The starting design is a 65-residue minibinder directed at an alpha/beta fold hydrolase from an unclassified Paenibacillus. The target sequence may be just one domain of that enzyme.

Target: MQLYETMVNNQGVYIHVAEVHRKLRNEQTSLVIIPGLSESAEDYIAIMEKLTPRHIVVITLRGRGRSDSPASGYTLEDHISDIDAAICHLELEQFVLMGYSRGVSYQLGYAVQNPERIQV

Starting design: MSFFELEAISRNGRVRRRRFPEEDLIEVLEEILENPEEDTIYIFEDEETGDEFFVDDVKKKKKKQ

The two are predicted to dock like this:
């Protein structure tokens, strides 16, 4: 299984992004994984191997793993912007966002910023 | 044996729940990936550890009124 790794610059905060099956991007819905605090892309290899091949992306948020750990800037909005920066860099238009977290706020916050519930 | 609880939450507020053994996790995930419901958030909880993860079919769209 070939793992492609890059660092995405989110306004001076560098976010680690790992991909598998990059050639399948846009052929079907991509799976985007947000690891939890003590996880890495390597912890998801077993899932990646068991799933039918598809483009899978692992985004490591700020303050974790191989991503930058700035001294401040850890609001909900800051974490959401890391996800958005990676998604925009990859030019993904259809994806399923999957996140492991003790709190659910970052992944849920990103989802809520799409369509109608943001207005309420 | 550990179990997961799955909640599927649609934009209209409809909630569906499904419990399944840990060994079925990959199969359940494949079902969602192959035919994700539009505007639906899926919440998985490991009943033993309390760990949660989310699966959401998010598309890059313009906002609507």
């Amino acid at each position: 299984m070939q793992l492609y790794e890059t660092m995405v610059n989110n306004q001076g905060v560098y976010i680690h992004v790992a991909e598998v099956h990059r050639k399948l991007r846009n052929e079907q819905t991509s799976l985007v994984i947000i690891p939890g605090l003590s996880e890495s892309a390597e912890d998801y290899i077993a899932i990646m191997e068991k799933l039918t091949p598809r483009h899978i992306v692992v985004i490591t948020l700020r303050g974790r793993g191989r991503s930058d750990s700035p001294a401040s800037g850890y609001t909900l909005e800051d974490h959401i912007s890391d996800i958005d920066a990676a998604i925009c860099h990859l030019e993904l238009e259809q994806f399923v966002l999957m996140g492991y977290s003790r709190g659910v706020s970052y992944q849920l916050g990103y989802a809520v910023q799409n369509p109608e519930r943001i207005q309420v | 044996m550990s179990f997961f609880e799955l909640e599927a939450i649609s934009r209209n507020g409809r909630v569906r729940r499904r419990r399944f053994p840990e060994e079925d996790l990959i199969e359940v995930l494949e079902e969602i990936l192959e035919n994700p419901e539009e505007d639906t958030i899926y919440i998985f909880e490991d009943e033993e550890t309390g760990d949660e993860f989310f699966v959401d079919d998010v598309k890059k769209k313009k906002k609507k009124q």

The binder's fourth strand runs alongside a target strand, with binder E52, F54, D56 and V58 making backbone hydrogen bonds to target S101, G99, L97 and F95, respectively. Next to it, the binder's first helix lays I26, L29 and L33 over a largely nonpolar patch that includes target L31, I47, L51, V96 and M98, while binder E30 hydrogen-bonds to target T52.

All the structures and binding effects described here are computed, not measured. Each round makes replacements in the reference, the best design so far, and is judged against it.

## Round 1: L33R and D56E

L33R with D56E gives a poorer predicted binder. In the reference, binder L33 nestles among target L31, L51, R54 and V96, and binder D56 pairs with the backbone of target L97. The variant cannot be placed reliably, so its contacts are unknown. Arginine probably suits that greasy site badly, especially beside another arginine, but the two replacements cannot be separated.

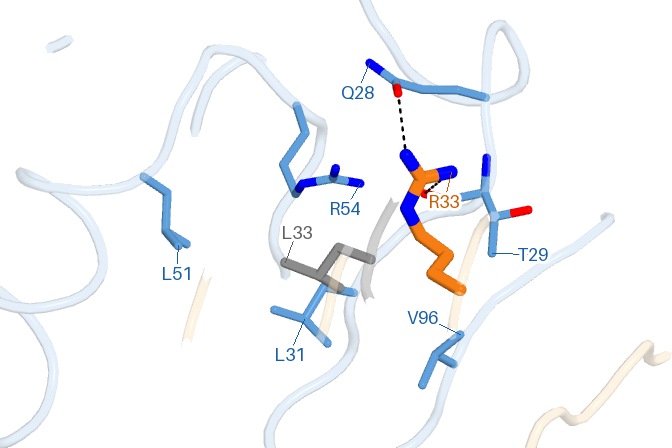
Binder L33R near target L31, L51, R54 and V96, with the old side chain in gray, the new one in orange and target residues in blue. Dashes in these pictures mark polar contacts in a single prediction; only those that persist from model to model count as bonds in the text.

## Round 2: L29E

On its own, L29E makes the design a poorer predicted binder. The helix leucine rests against target L51 and M98, and with glutamate no dependable binding mode emerges. The likely reason is that a carboxylate must give up water to enter this spot, and neither nonpolar neighbor can compensate.

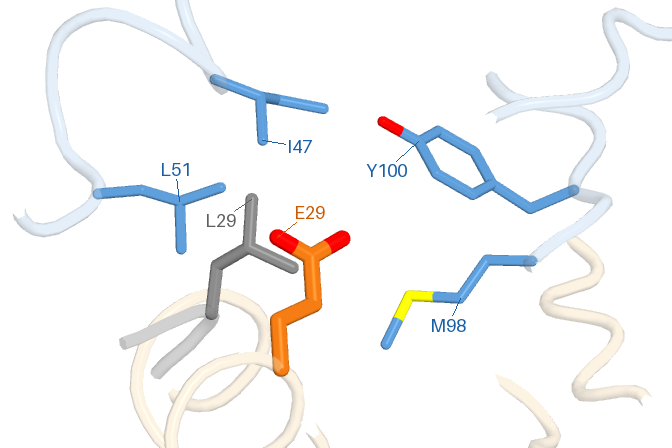
Binder L29E beside target I47, L51, M98 and Y100.

## Round 3: E52K and K64P

Together, E52K and K64P leave predicted binding about the same. Binder position 52 keeps its bond to target S101 despite the charge reversal, as a backbone interaction can. The tail's hydrogen bond from K64 to target Q119 disappears, while the binder moves and its E34 forms a salt bridge with target R54. The reference is kept.

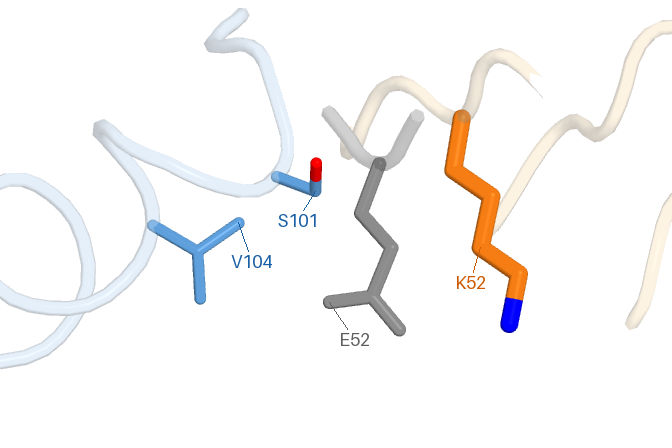
Binder E52K with target S101 and V104.

## Round 4: R11Y and E52Y

The R11Y and E52Y variant is neither a better nor a poorer predicted binder. As the binder repositions, its loop residue 11 trades target P115 for I118. Binder Y52 retains the backbone bond and adds contact with target S101, R102 and V104. Touching more of the target brings no net benefit here.

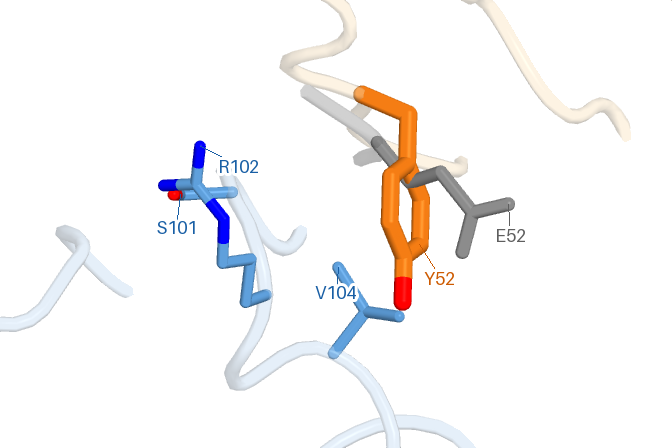
Binder E52Y with target S101, R102 and V104.

## Round 5: I41L and F54M

Predicted binding is essentially unchanged by I41L with F54M. Binder I41, on the third strand, only grazes target L108 and A111, and leucine makes no lasting contact. Binder F54 bonds to the backbone of target G99 and leans on Q107, whereas methionine, in an altered pose, just brushes target S101 and L108. The contacts do not explain why these losses cost so little.

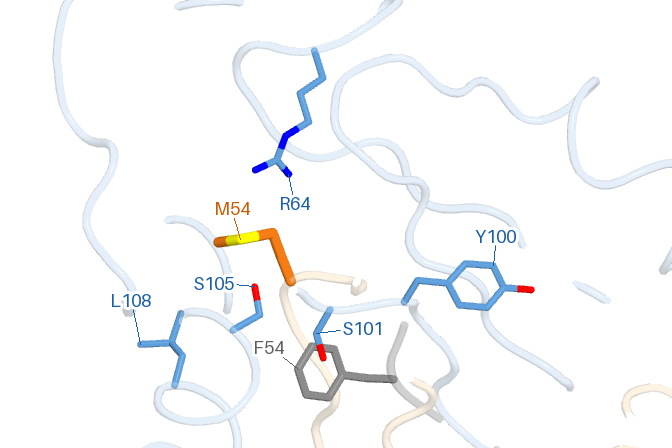
Binder F54M near target Y100, S101 and L108, with the old binder superimposed on the new pose.

## Round 6: D56R

D56R yields a better predicted binder and becomes the reference. Arginine makes the same backbone bond to target L97 as aspartate, with no new side-chain partner. The binder settles differently, however, bringing its F54 against target L97 and G99. The benefit may therefore be indirect, coming from a better-seated strand or from the change in charge.

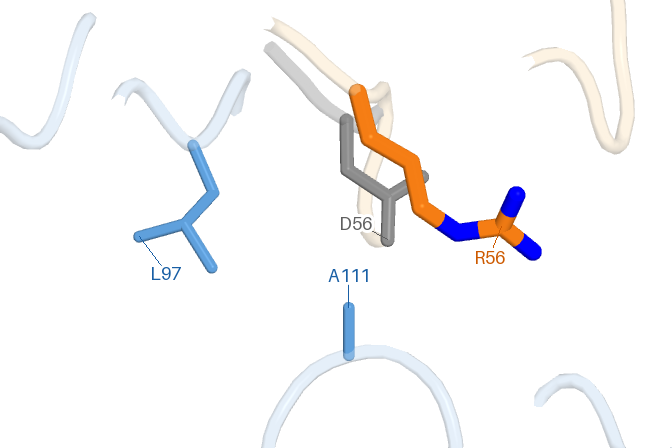
Binder D56R beside target L97 and A111.

## Round 7: K62D

With K62D, the design is a poorer predicted binder. Neither residue engages the target consistently from this tail position, yet binder F54 loses its new packing against target L97 and G99. Local contacts offer no explanation, although a longer-range effect of the added negative charge is possible.

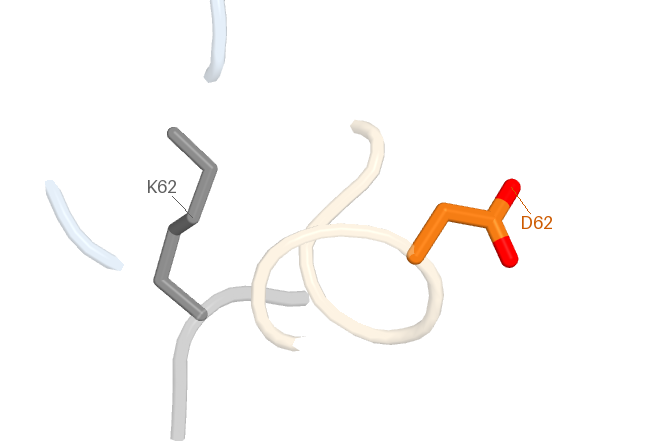
Binder K62D, with the old binder superimposed on the new pose and no target residue near enough to draw.

## Round 8: E30Y and F53I

Combining E30Y and F53I produces a far poorer predicted binder, with no trustworthy placement. In the reference, binder E30 touches target L51 and hydrogen-bonds to T52, including its backbone, while binder F53 covers target M98 and Y100. Tyrosine cannot copy a carboxylate's bonding, and isoleucine lacks the broad aromatic face. Either loss, or both, could be responsible.

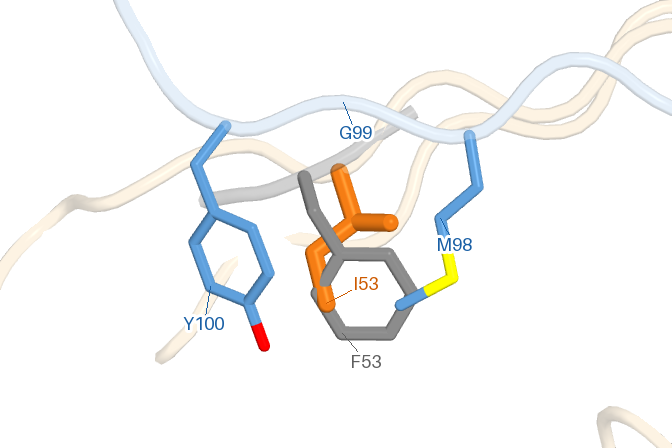
Binder F53I with target M98, G99 and Y100.

## Round 9: R11K and L33K

A far poorer predicted binder results from R11K with L33K, and its position on the target is uncertain. Binder R11 only skims target Q119, whereas binder L33 sits among target L31, L51, R54 and V96. As in round 1, a positive charge in that site is a plausible cause, though again it is not tested alone.

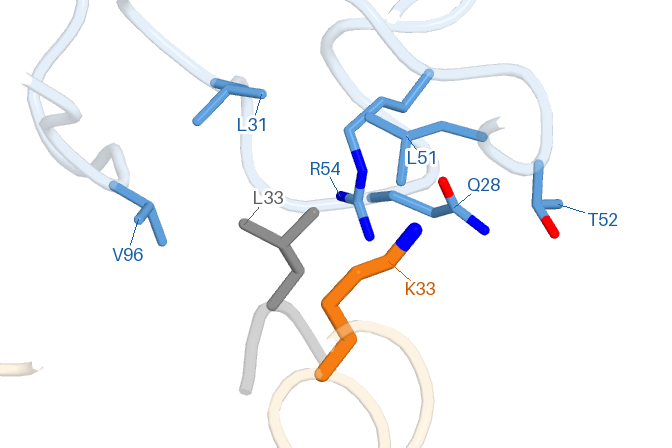
Binder L33K near target L31, L51, R54 and V96, with the variant superimposed on the earlier design's pose.

## Round 10: V58L

V58L is a poorer predicted binder than the reference. Leucine preserves valine's backbone bond and packing with target F95, and reaches further to target L97, R117 and I118. Meanwhile binder F54 loses touch with target L97. Valine's branching near the backbone suits a strand, and the longer leucine may disturb how that strand lies.

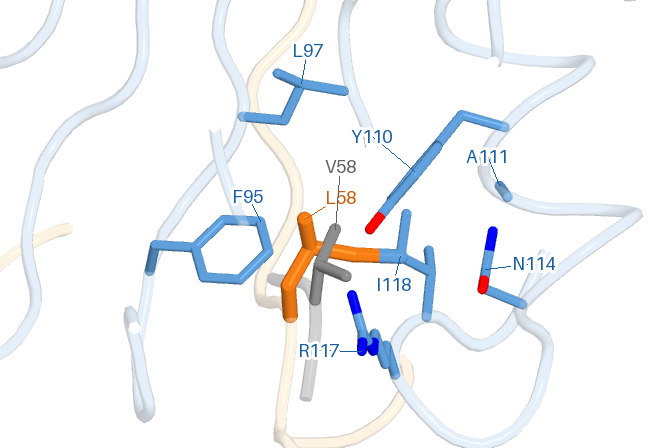
Binder V58L among target F95, L97, R117 and I118.

## Round 11: D51V

Introducing D51V gives a poorer predicted binder. Binder D51, early in the fourth strand, both touches and hydrogen-bonds to target Y100. Valine keeps the touch but cannot make the bond, and binder F54 loses its packing against target G99. The polar link appears useful in this pose.

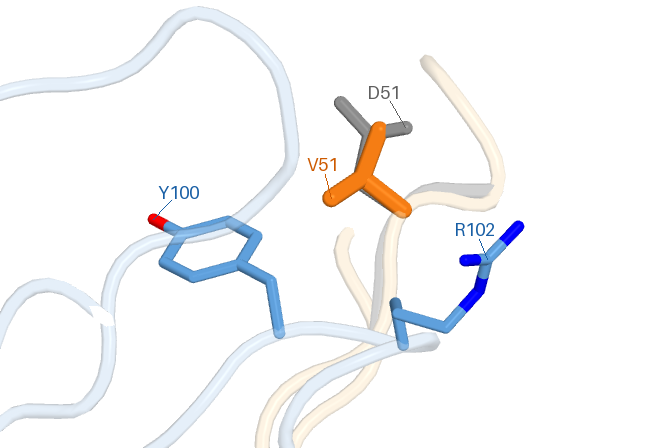
Binder D51V beside target Y100 and R102.

## Round 12: G50A and V58A

The design carrying G50A and V58A is a poorer predicted binder. Binder position 50 stays clear of the target, while A58 gives up both packing and backbone pairing with target F95. The binder moves, bringing its I32 onto target V96 but losing the bonds to target S101 and G99 and the contact of binder F53 with target Y100. Alanine may be too small to hold the strand down, or losing glycine may strain its start.

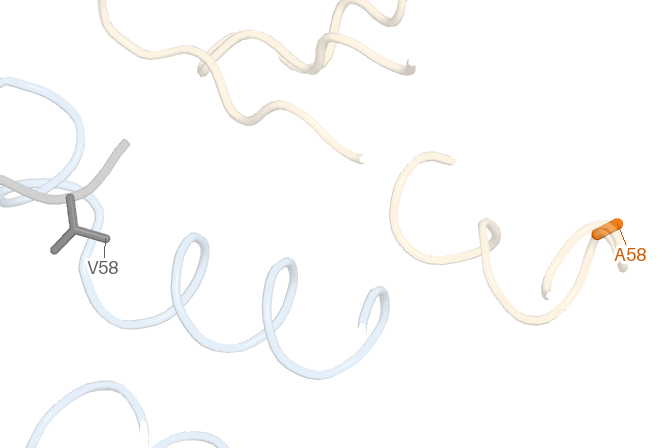
Binder V58A, with the old binder superimposed on the new pose and no target residue close enough to show.

## Round 13: K59R

K59R keeps the charge but is a poorer predicted binder. Both side chains lie against target Q94. The visible difference is next door, where binder K60 loses a backbone hydrogen bond to target E93. Arginine's bulkier tip may unsettle this end of the strand pairing.

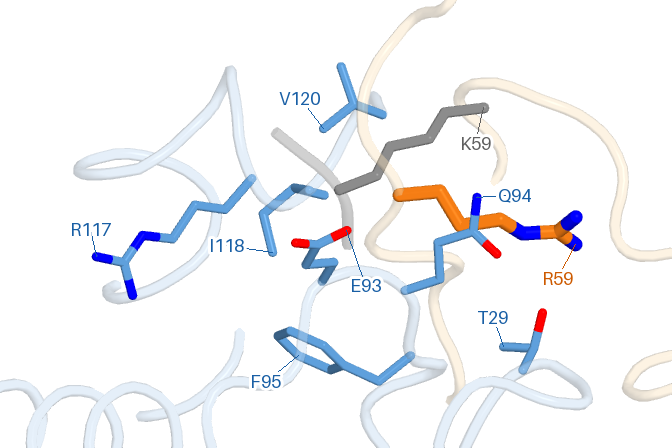
Binder K59R near target E93, Q94 and F95.

## Round 14: R11L and R56F

Pairing R11L with R56F makes a poorer predicted binder. Binder residue 11 loses its faint contact with target Q119. Binder F56 keeps the backbone bond and adds packing with target L97, Q107 and A111, but binder F54 no longer rests on target L97 and G99. The two rings may compete for the same surface, although R11L could also contribute.

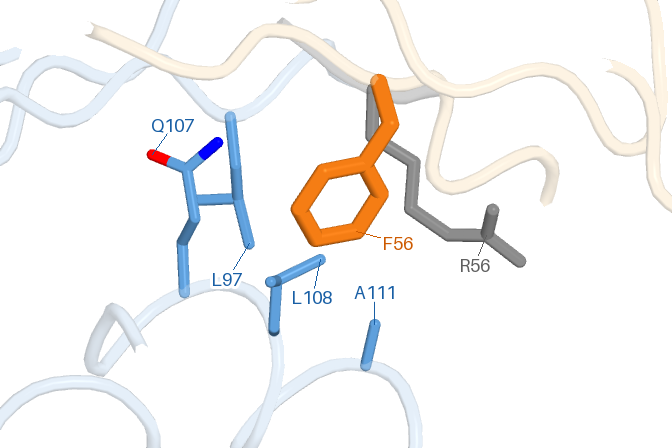
Binder R56F with target L97, Q107, L108 and A111.

## Round 15: I41L and D57Y

I41L with D57Y gives a far better predicted binder, which takes over as the reference. Binder position 41 loses its marginal contact with target L108. Binder D57 only skirts target Q94, F95 and V96, whereas tyrosine lies against target T29, Q94 and F95 and hydrogen-bonds to Q94.

In the adjusted pose, binder P36 reaches target V96, while binder I26, E52 and F54 let go of target I47, S101 and Q107, respectively. A ring with a polar tip seems well matched to the mixed surface around target Q94, but D57Y is not tested alone, so the gain belongs to the pair.

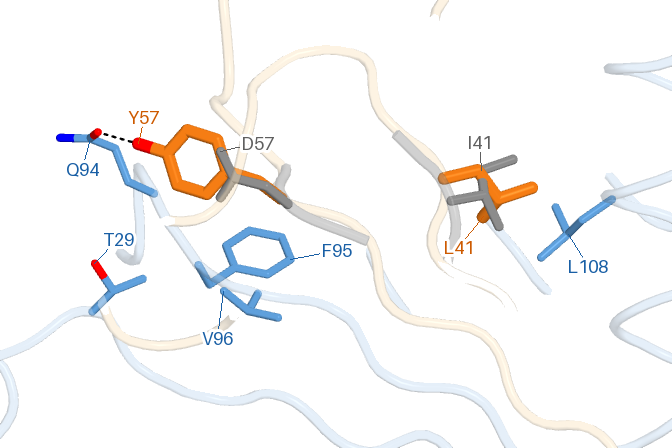
Binder D57Y and I41L with target T29, Q94, F95, V96 and L108.

## Round 16: P36I and F54T

Adding P36I and F54T produces a better predicted binder, and both are carried forward. In the loop after the binder's helix, isoleucine maintains proline's contact with target V96. Binder T54 keeps the backbone bond to target G99 and exchanges the ring's packing for a hydrogen bond to target Q107. Binder E52 regains target S101, although binder Y57 leaves target F95. Threonine suits a strand and offers a hydroxyl, which may help, but the individual contributions are unknown.

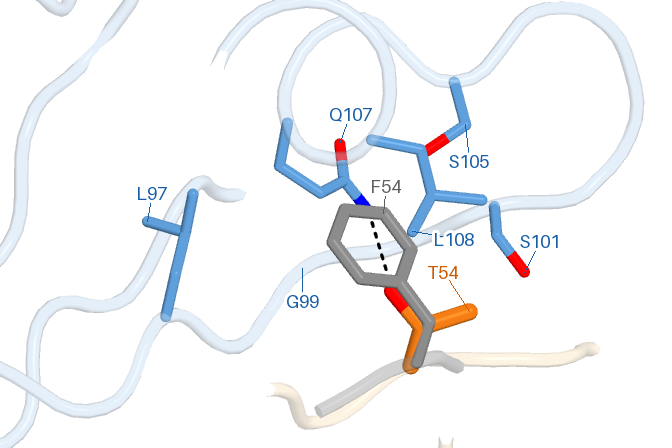
Binder F54T near target L97, G99, S101 and Q107.

## Round 17: L33P and D51Y

With L33P and D51Y, the design becomes a far poorer predicted binder. Proline loses leucine's contacts with target L31, L51 and V96, and only brushes R54. Binder L29 and E30 also lose packing with target L51 and T52, consistent with proline distorting the helix. Binder D51 by now only grazes target Y100 and R102. Tyrosine there contacts target Y100 and hydrogen-bonds to target E39, without rescuing the pair.

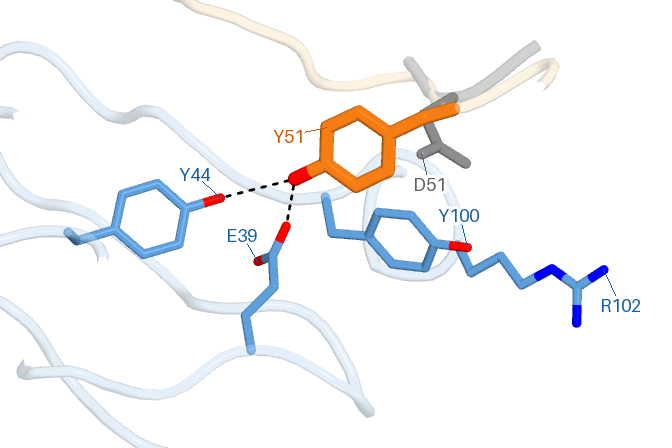
Binder D51Y with target E39, Y44, Y100 and R102.

## Round 18: I9M and R56W

The I9M and R56W variant is a poorer predicted binder. Position 9, on the binder's first strand, has no persistent target contact either way. Binder W56 holds the backbone bond and presses against target L97 and L108, while binder I26 loses target L51. The large ring might tilt the helix away, though an effect of I9M cannot be excluded.

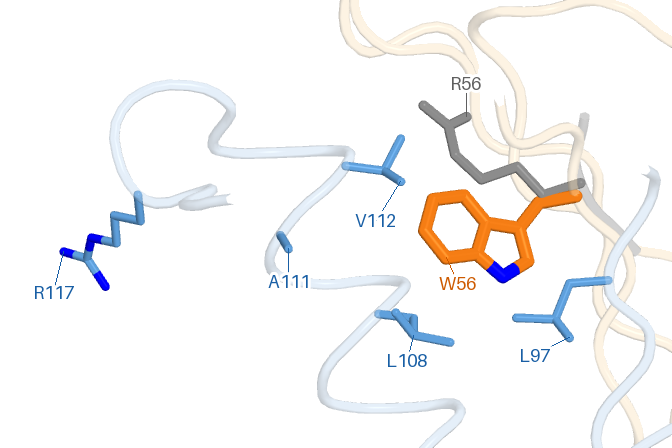
Binder R56W near target L97, L108 and A111.

## Round 19: I26N and R56Y

I26N together with R56Y gives a poorer predicted binder. Binder I26 fits against target I47, K50 and L51, which the polar asparagine hardly reaches. Binder Y56 keeps its backbone pairing, contacts target L97, Q107, L108 and A111, and hydrogen-bonds to the backbone of Q107. Weaker helix packing may outweigh these additions, or the ring itself may be unhelpful.

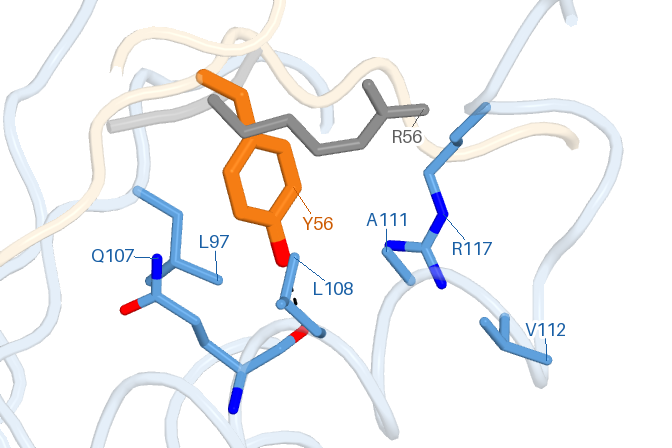
Binder R56Y with target L97, Q107, L108 and A111.

## What the target favors

The best design is the one from round 16, carrying P36I, I41L, F54T, R56 from D56R, and D57Y. It is a far better predicted binder than the start, and its interface is modelled with confidence.

Final design: MSFFELEAISRNGRVRRRRFPEEDLIEVLEEILENIEEDTLYIFEDEETGDEFTVRYVKKKKKKQ

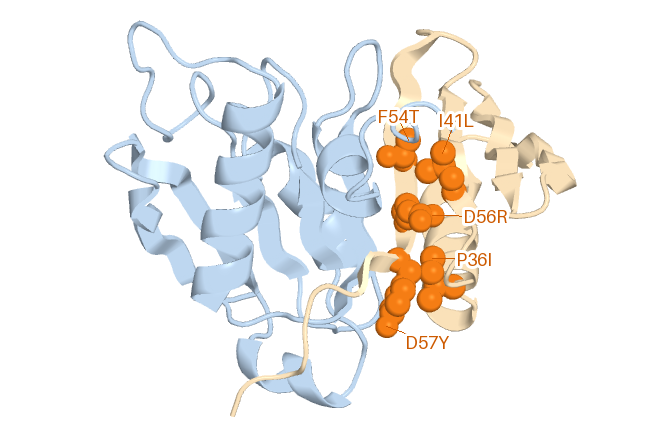
The whole final complex, with the target in pale blue, the binder in pale orange and side chains that differ from the start as orange spheres.

The predictions favor a binder that pairs with the target's strand while covering the neighboring nonpolar patch. Binder positions 52, 54, 56, 58 and 60 supply backbone bonds to target S101, G99, L97, F95 and E93. On the helix, the preferred set is hydrophobic I26, L29 and L33 around target L51, with E30 bonding to target T52. Binder I36, F53 and V55 extend the cover over target V96, M98 and Y100.

Along the strand, the predictions favor arginine over aspartate at 56, compact valine at 58 and lysine at 59, while binder K60 forms a salt bridge with target D84. Binder T54 and Y57 offer hydrogen bonds to target Q107 and Q94, though each arrives with another replacement. Aspartate is the best residue tried at 51, and position 52 appears tolerant.

The changes to avoid are charge on the helix's nonpolar face, proline within that helix and an acid at 62. Aromatic rings at 56 also appear only in poorer predicted binders, always alongside a second replacement. Larger side chains repeatedly add contacts without improving predicted binding, so a new contact is best judged by whether the strand and helix both stay seated.